# Mutating an antibody Fv against S-adenosylmethionine decarboxylase proenzyme

The starting design is an antibody Fv modelled against S-adenosylmethionine decarboxylase proenzyme from Katanobacteria. All structures and binding outcomes here are computer predictions, with none measured in the laboratory.

Target sequence, possibly one domain of the protein: MKIKKYHQIFDIDNCNKNIKDDQILRDTLQKIAAEVGTKVSEGPVNEECSPENSGYSGLCVVEHARVALQASGETNTIHADIFSFKEWDKEKILKLLLDTFSTKTSEVKNKEMWWG

Starting design: VH: EVQLVESGAEVKKPGSSVKVSCKASGYLSKSSVIHWVRQAPGQGLEWMGGIILLFDKTYYAQKFQGRVTITADESTSTAYMELSSLRSEDTAVYYCARSLLPEPGALDVWGQGTTVTVSS VL: QSALTQPASVSGSLGQSVTISCTGTSSDIGGDNKVSWYQQHPGKAPNLMIYETDRASGVSNRFSGSKSGNTASLTISGLQAEDEADYYCSSTGGFSNPVFGGGTKLTVL

A model of the two together, with the target as the first chain:
Amino acid sequence: MKIKKYHQIFDIDNCNKNIKDDQILRDTLQKIAAEVGTKVSEGPVNEECSPENSGYSGLCVVEHARVALQASGETNTIHADIFSFKEWDKEKILKLLLDTFSTKTSEVKNKEMWWG
Amino acid sequence: EVQLVESGAEVKKPGSSVKVSCKASGYLSKSSVIHWVRQAPGQGLEWMGGIILLFDKTYYAQKFQGRVTITADESTSTAYMELSSLRSEDTAVYYCARSLLPEPGALDVWGQGTTVTVSS
Amino acid sequence: QSALTQPASVSGSLGQSVTISCTGTSSDIGGDNKVSWYQQHPGKAPNLMIYETDRASGVSNRFSGSKSGNTASLTISGLQAEDEADYYCSSTGGFSNPVFGGGTKLTVL
Repeated sequence: MKIKKYHQIFDIDNCNKNIKDDQILRDTLQKIAAEVGTKVSEGPVNEECSPENSGYSGLCVVEHARVALQASGETNTIHADIFSFKEWDKEKILKLLLDTFSTKTSEVKNKEMWWG
Repeated sequence: EVQLVESGAEVKKPGSSVKVSCKASGYLSKSSVIHWVRQAPGQGLEWMGGIILLFDKTYYAQKFQGRVTITADESTSTAYMELSSLRSEDTAVYYCARSLLPEPGALDVWGQGTTVTVSS
Repeated sequence: QSALTQPASVSGSLGQSVTISCTGTSSDIGGDNKVSWYQQHPGKAPNLMIYETDRASGVSNRFSGSKSGNTASLTISGLQAEDEADYYCSSTGGFSNPVFGGGTKLTVL
């Protein structure tokens, strides 16, 4: 029997000032990982932003899943990337991202796939 | 500016079904959420369900689970609500309304309403 | 399942202020849920007036919204005859669970 694989990407633009707060970004990554996974295997692993880019790139590896969060202070955008062998509560994840980072003018893009 | 135009009034017999359409005058973005809200004569507003286009996912109020089907056709910018096994208490005005993410609870555009009368 | 409680009716004289309350639970209004307010004139569709504390486009600054504890409030100052309508609150905690209050009939004396 094939194992189903699930992938989801969110893009949010016109984000608020929290996009530039590394602690908020780190905390958000951890909350997403906790929602998606059952046990943390590795991470979060964070890369410090380049001064030129004012960005954040974080990755968390959990049991059966990988979660990445990429933010740019230059473009005021955030990108979330979720891969798992199990489904997750995508509404809860989107609500967390919107409550934390969005403004009234933010647009949300979503791509999701599954196979197997 | 987006406008929502609903299909015309319907008179139905008990046990039948009704399908109400809701056409947007402009393009419905993926950030759109289309809600269906009904109002029985002299009564308040009652949320029936909705479809979030971003996920292509429908949500139904528990009261209507099993009787209501909500769909959307993004190519025609039209949403549909079908209510089956009609009873006299389903006589109401049926509204479609739109919200935009990130404010899904802000129903900022409403259709004109579709009157559905269920009589025996 | 929670329900939002509004007074059945309120009244006020031209030029006065009125406040319409909307009471829920800590998981409705007191929590992370977002509250919206709608105005409905007879025979017309509802019209969004307030989302949280923000007025919808074109809504007079005589309308304001607030929230304290488990109660949201819509305040209308400088009452005018056109304000006579039904007013509904709604609480939404995400995409799947909007709840409307029972509505309040505002009469302008």

Binder residues are marked VH or VL, and unmarked residues belong to the target. Numbering runs sequentially along each chain and follows no antibody scheme.

The Fv sits across a helix, a loop and neighbouring strands of the target. In CDR-H2, VH Leu54 lies against strand residues Val108 and Asn110, VH Phe55 spans helix and strands, and VH Tyr59 leans on Glu91 in the helix. VH Pro102 in CDR-H3 meets Leu98 and Ser102. VL Phe95 covers Glu91, Leu94 and Leu98, while VL Asp54 forms a salt bridge with Lys104 in the loop.

Each trial makes a mutation in the parent sequence, meaning the best design so far, and is judged against it.

## Trial 1: asparagine in place of VH Ser31

With asparagine in place of VH Ser31, the modelled interface improves greatly. The serine, in CDR-H1, only grazes Val108, whereas asparagine rests against it and hydrogen-bonds to its backbone. The longer side chain probably helps by bringing an amide within reach of the strand.

Elsewhere, VH Pro102 gains contact with Lys104, and a backbone hydrogen bond links VL Gly93 to Lys95. VH Asn31 enters the parent sequence.

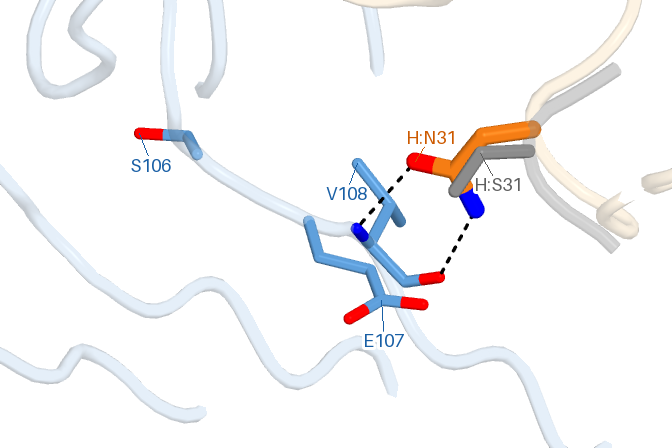
Asparagine (orange, as for all new side chains) in place of VH Ser31 (gray, as for all old ones), with target residues Ser106, Glu107 and Val108 in blue. These views use one predicted model apiece and draw its polar contacts as dashes; a bond that most other predictions lack is treated as absent in the text.

## Trial 2: tyrosine in place of VH Phe55

Tyrosine in place of VH Phe55 is predicted to impair binding severely. The phenylalanine nestles among Phe10, Lys90, Glu91, Leu94 and Asn110, but the variant cannot be placed reliably on the target. Tyrosine adds only a hydroxyl, so a reasonable inference is that this site lacks the room or the hydrogen-bond partner for one. The parent sequence keeps phenylalanine.

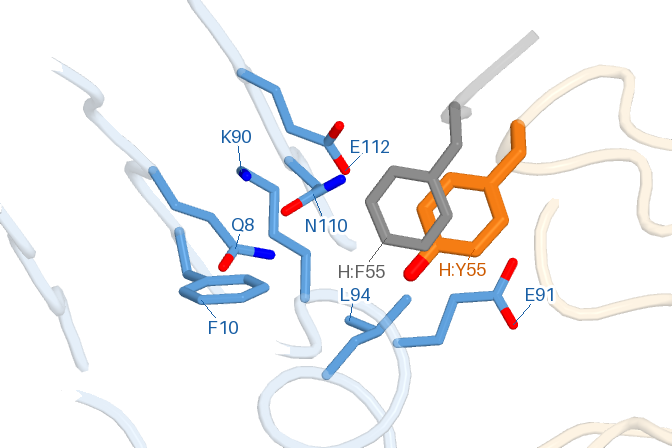
Tyrosine in place of VH Phe55, with target residues including Phe10, Lys90, Glu91, Leu94 and Asn110.

## Trial 3: tyrosine in place of VH Asn31

When tyrosine takes the place of VH Asn31, computed binding goes down sharply. Asparagine fits against Val108 and bonds to its backbone, while the tyrosine variant has no trustworthy binding geometry. A bulky ring is probably a poor substitute for a compact amide so close to the strand. Asparagine stays.

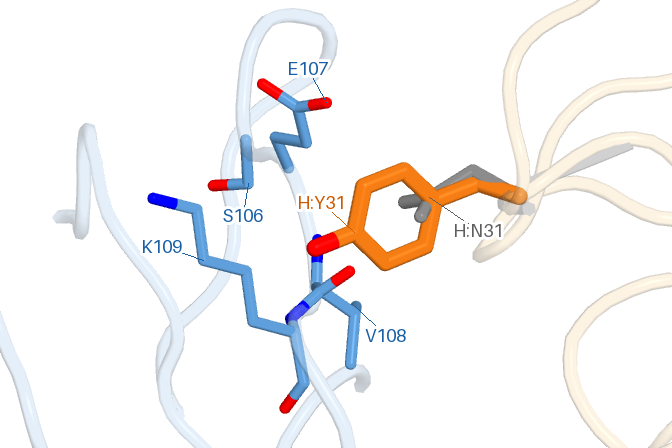
Tyrosine in place of VH Asn31, with the variant overlaid on the earlier design's pose beside Ser106, Glu107, Val108 and Lys109.

## Trial 4: serine in place of VH Leu101

Serine in place of VH Leu101 makes the modelled interaction weaker. Neither side chain does much directly at this CDR-H3 position: leucine brushes Leu94 and Ser106, and serine just reaches Leu98.

The larger changes are elsewhere. VH Pro102 loses Leu98, Ser102 and Lys104, although VH Glu103 now meets Lys104 and VH Asn31 hydrogen-bonds to Glu107. Leucine may therefore help position the loop, and it is retained.

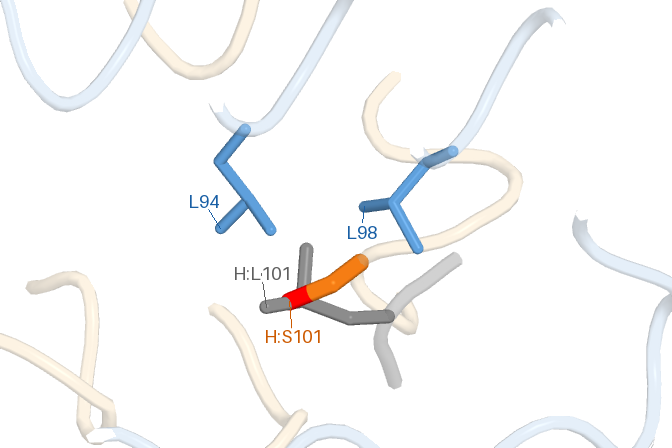
Serine in place of VH Leu101, shown with Leu94 and Leu98.

## Trial 5: glutamine in place of VH Glu103

Glutamine in place of VH Glu103 is predicted to improve binding. Despite its opposite charge, this CDR-H3 glutamate hardly engages Lys104, whereas glutamine settles against it. A neutral amide costs less to remove from water than a carboxylate, which may allow the closer approach.

Next door, VH Pro102 trades Leu98, Ser102 and Lys104 for Ser106. VH Gln103 is carried forward alongside VH Asn31.

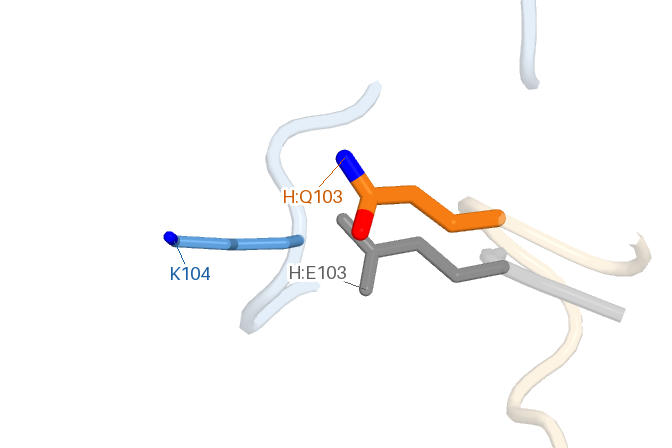
Glutamine in place of VH Glu103, shown with Lys104.

## Trial 6: isoleucine in place of VL Phe95

With isoleucine in place of VL Phe95, computed binding is essentially unchanged. In the parent sequence, this CDR-L3 ring lies along Glu91, Leu94, Lys95 and Leu98. Isoleucine keeps only Glu91 and Lys95, which suggests that a smaller nonpolar side chain can serve without reaching the leucines. The mutation brings no clear gain and is not adopted.

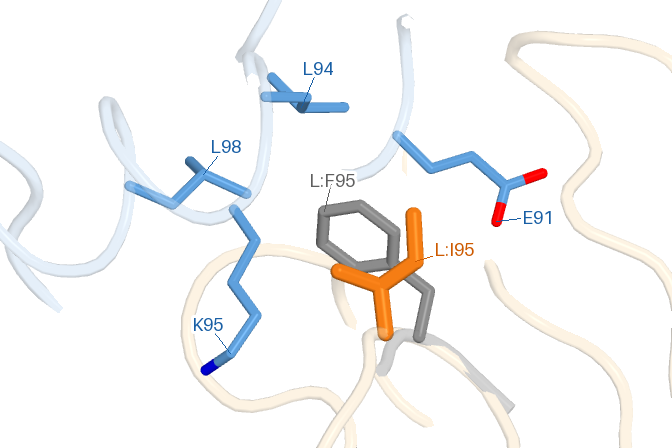
Isoleucine in place of VL Phe95, shown with Glu91, Leu94, Lys95 and Leu98.

## Trial 7: histidine in place of VL Phe95

Histidine in place of VL Phe95 causes the modelled interface to deteriorate markedly. Histidine still touches Glu91 and finds a hydrogen bond to Asp89, but it leaves Leu94, Lys95 and Leu98, and the Fv shifts on the target.

VH Tyr27 now bonds to Glu107 and VH Ile52 meets Glu91. However, VH Asn31 loses its contact with Glu107 and its bond to the Val108 backbone, and the salt bridge from VH Lys57 to Glu91 breaks. The more polar ring seems to favor a different seating at the expense of existing contacts. The parent sequence stands.

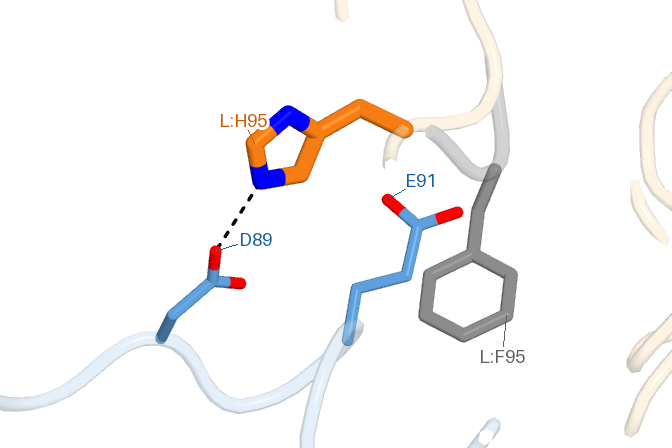
Histidine in place of VL Phe95, with the old binder overlaid on the new pose beside Asp89 and Glu91.

## Trial 8: asparagine in place of VH Tyr59

With asparagine in place of VH Tyr59, the modelled interaction gets stronger. The CDR-H2 tyrosine both presses on Glu91 and hydrogen-bonds to it, and asparagine keeps the bond with less bulk.

VH Ile52 gains contact with Glu91, VH Leu101 with Val108 and VH Pro102 with Leu98, while VH Asn31 lets go of Glu107 and VH Gln103 of Lys104. The smaller residue may let these nonpolar side chains settle closer. VH Asn59 joins the parent sequence.

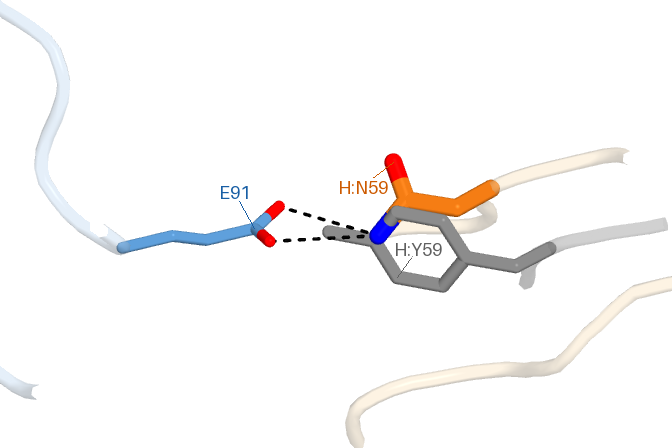
Asparagine in place of VH Tyr59, shown with Glu91.

## Trial 9: tyrosine in place of VH Leu54

Tyrosine in place of VH Leu54 sends computed binding steeply down. Leucine fits against Val108 and Asn110, with a backbone hydrogen bond to the latter. No dependable complex emerges for the variant, so its contacts are unknown. One possibility is that the longer ring pushes CDR-H2 off the strand. Leucine is kept.

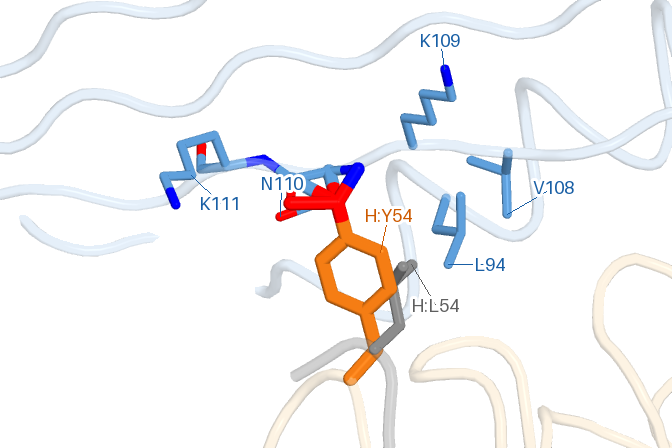
Tyrosine in place of VH Leu54, with target residues including Leu94, Val108 and Asn110.

## Trial 10: arginine in place of VH Ile52

When arginine takes the place of VH Ile52, the modelled interaction gets much weaker. The CDR-H2 isoleucine rests against Glu91, and arginine forms a salt bridge with it instead. Meanwhile, VH Asn59 loses its hydrogen bond to Glu91, VH Leu101 leaves Val108, and a backbone hydrogen bond between VL Asp32 and Lys95 disappears.

Glu91 already has polar partners, so a long, charged newcomer may disrupt more than it adds. The mutation is dropped.

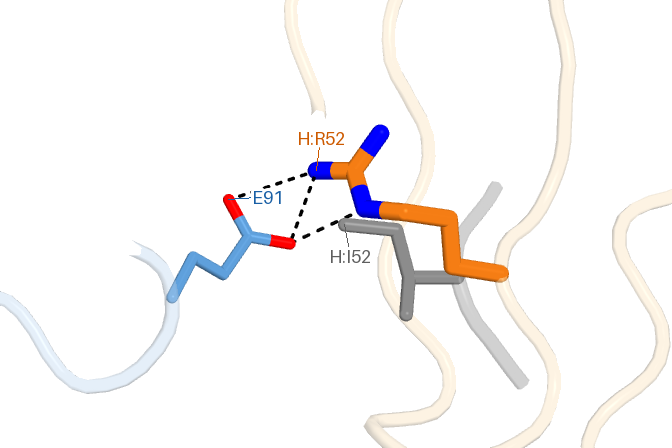
Arginine in place of VH Ile52, shown with Glu91.

## Trial 11: arginine in place of VL Phe95

Arginine in place of VL Phe95 is predicted to impair binding. It forms salt bridges with Asp89 and Glu91 but gives up the ring's contacts with Leu94, Lys95 and Leu98. The salt bridge from VL Lys34 to Asp99 also goes, as does the contact of VH Leu101 with Val108.

Surface charge pairs compete with water, and these apparently do not repay the losses. Phenylalanine remains.

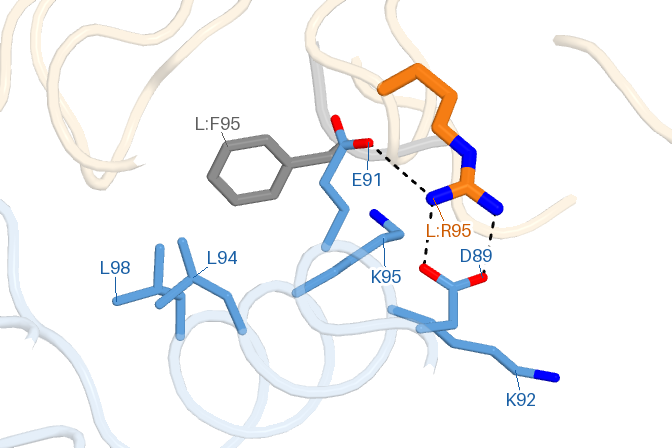
Arginine in place of VL Phe95, with target residues including Asp89, Glu91, Leu94, Lys95 and Leu98.

## Trial 12: tyrosine in place of VL Phe95

With tyrosine in place of VL Phe95, the modelled interface deteriorates badly. The ring still covers Leu94, Lys95 and Leu98 but no longer Glu91. VL Asp32 loses its bond to Lys95, VL Lys34 its salt bridge to Asp99, and VH Leu101 its contact with Val108.

In exchange, VH Leu54 reaches Leu94, VH Leu101 meets Leu98 and VL Ser96 hydrogen-bonds to Glu91. Accommodating the hydroxyl plausibly unsettles the fit along the helix. The parent sequence is unchanged.

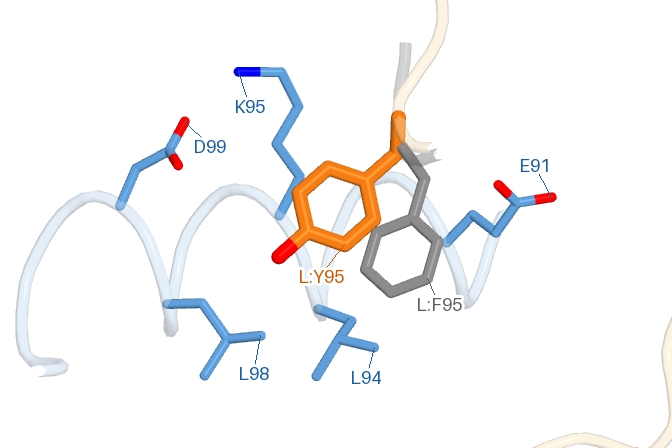
Tyrosine in place of VL Phe95, shown with Glu91, Leu94, Lys95, Leu98 and Asp99.

## Trial 13: aspartate in place of VH Leu101

Aspartate in place of VH Leu101 makes the modelled interaction far weaker. Leucine by now lies against Val108, whereas the variant finds no convincing position on the target. A carboxylate is probably costly beside this hydrophobic surface, which would fit the milder setback with polar but uncharged serine. Leucine stays.

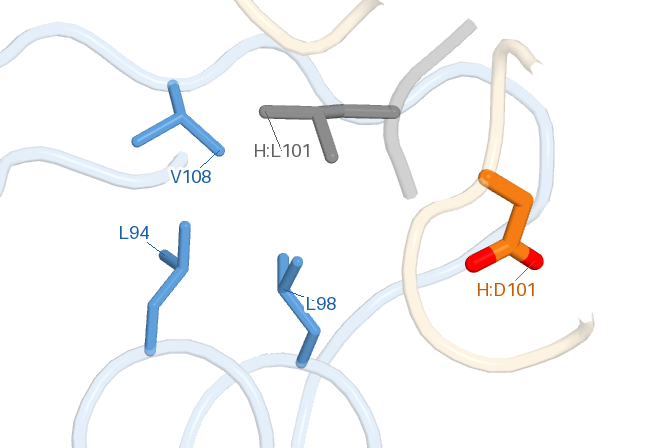
Aspartate in place of VH Leu101, shown with Leu94, Leu98 and Val108.

## Trial 14: glycine in place of VH Pro102

With glycine in place of VH Pro102, computed binding goes down. Proline sits against Leu98, Ser102 and Lys104, while glycine merely skims Leu98 and Ser102. VH Asn31 regains Glu107, but VH Asn59 loses its bond to Glu91, VH Leu101 leaves Val108, and VL Asp54 no longer presses against Lys104.

Proline likely supplies both a nonpolar surface and loop stiffness, neither of which glycine offers. Proline is retained.

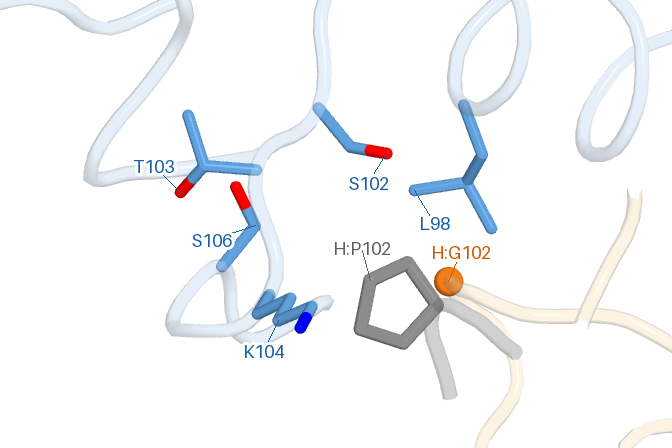
Glycine in place of VH Pro102, with target residues including Leu98, Ser102 and Lys104.

## The resulting design

The best design has asparagine in place of VH Ser31, asparagine in place of VH Tyr59 and glutamine in place of VH Glu103. Its predicted binding is much stronger than that of the starting design, and its interface is modelled with confidence.

Final design: VH: EVQLVESGAEVKKPGSSVKVSCKASGYLSKNSVIHWVRQAPGQGLEWMGGIILLFDKTNYAQKFQGRVTITADESTSTAYMELSSLRSEDTAVYYCARSLLPQPGALDVWGQGTTVTVSS VL: QSALTQPASVSGSLGQSVTISCTGTSSDIGGDNKVSWYQQHPGKAPNLMIYETDRASGVSNRFSGSKSGNTASLTISGLQAEDEADYYCSSTGGFSNPVFGGGTKLTVL

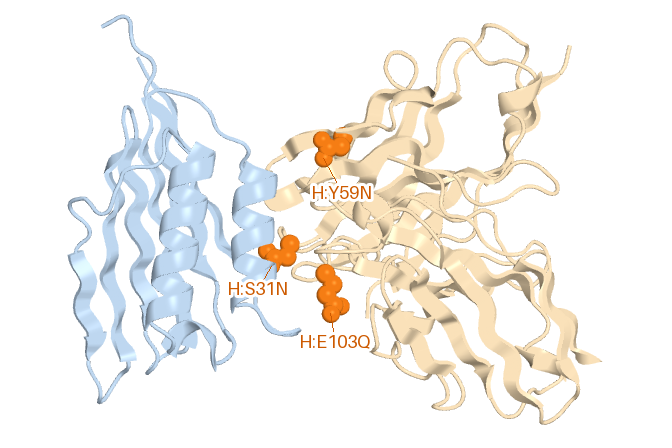
The whole final complex, with the target in pale blue, the binder in pale orange and side chains that differ from the start as orange spheres.

## What this target wants from a binder

The predictions favor a nonpolar core: VH Phe55 between helix and strands, VH Leu54 and VH Leu101 on Val108, and VH Pro102 where the helix meets the loop. At VL position 95, phenylalanine and isoleucine serve about equally, and only these among the residues tried touch both Glu91 and Lys95.

Around that core, they favor neutral amides. VH Asn31 bonds to the Val108 backbone and VH Asn59 to Glu91. Glutamine is also preferred to glutamate at VH position 103, although the final contacts do not explain why. Salt bridges from VH Lys57 to Glu91, VL Lys34 to Asp99 and VL Asp54 to Lys104 are present too, but no trial tests them directly.

The predictions argue against tyrosine at VH positions 31, 54 and 55, polar or charged groups at VH position 101 and VL position 95, glycine at VH position 102, and arginine in place of VH Ile52. Above all, they discourage gaining a bond to Asp89 or Glu91 at the cost of the packing and hydrogen bonds already in place.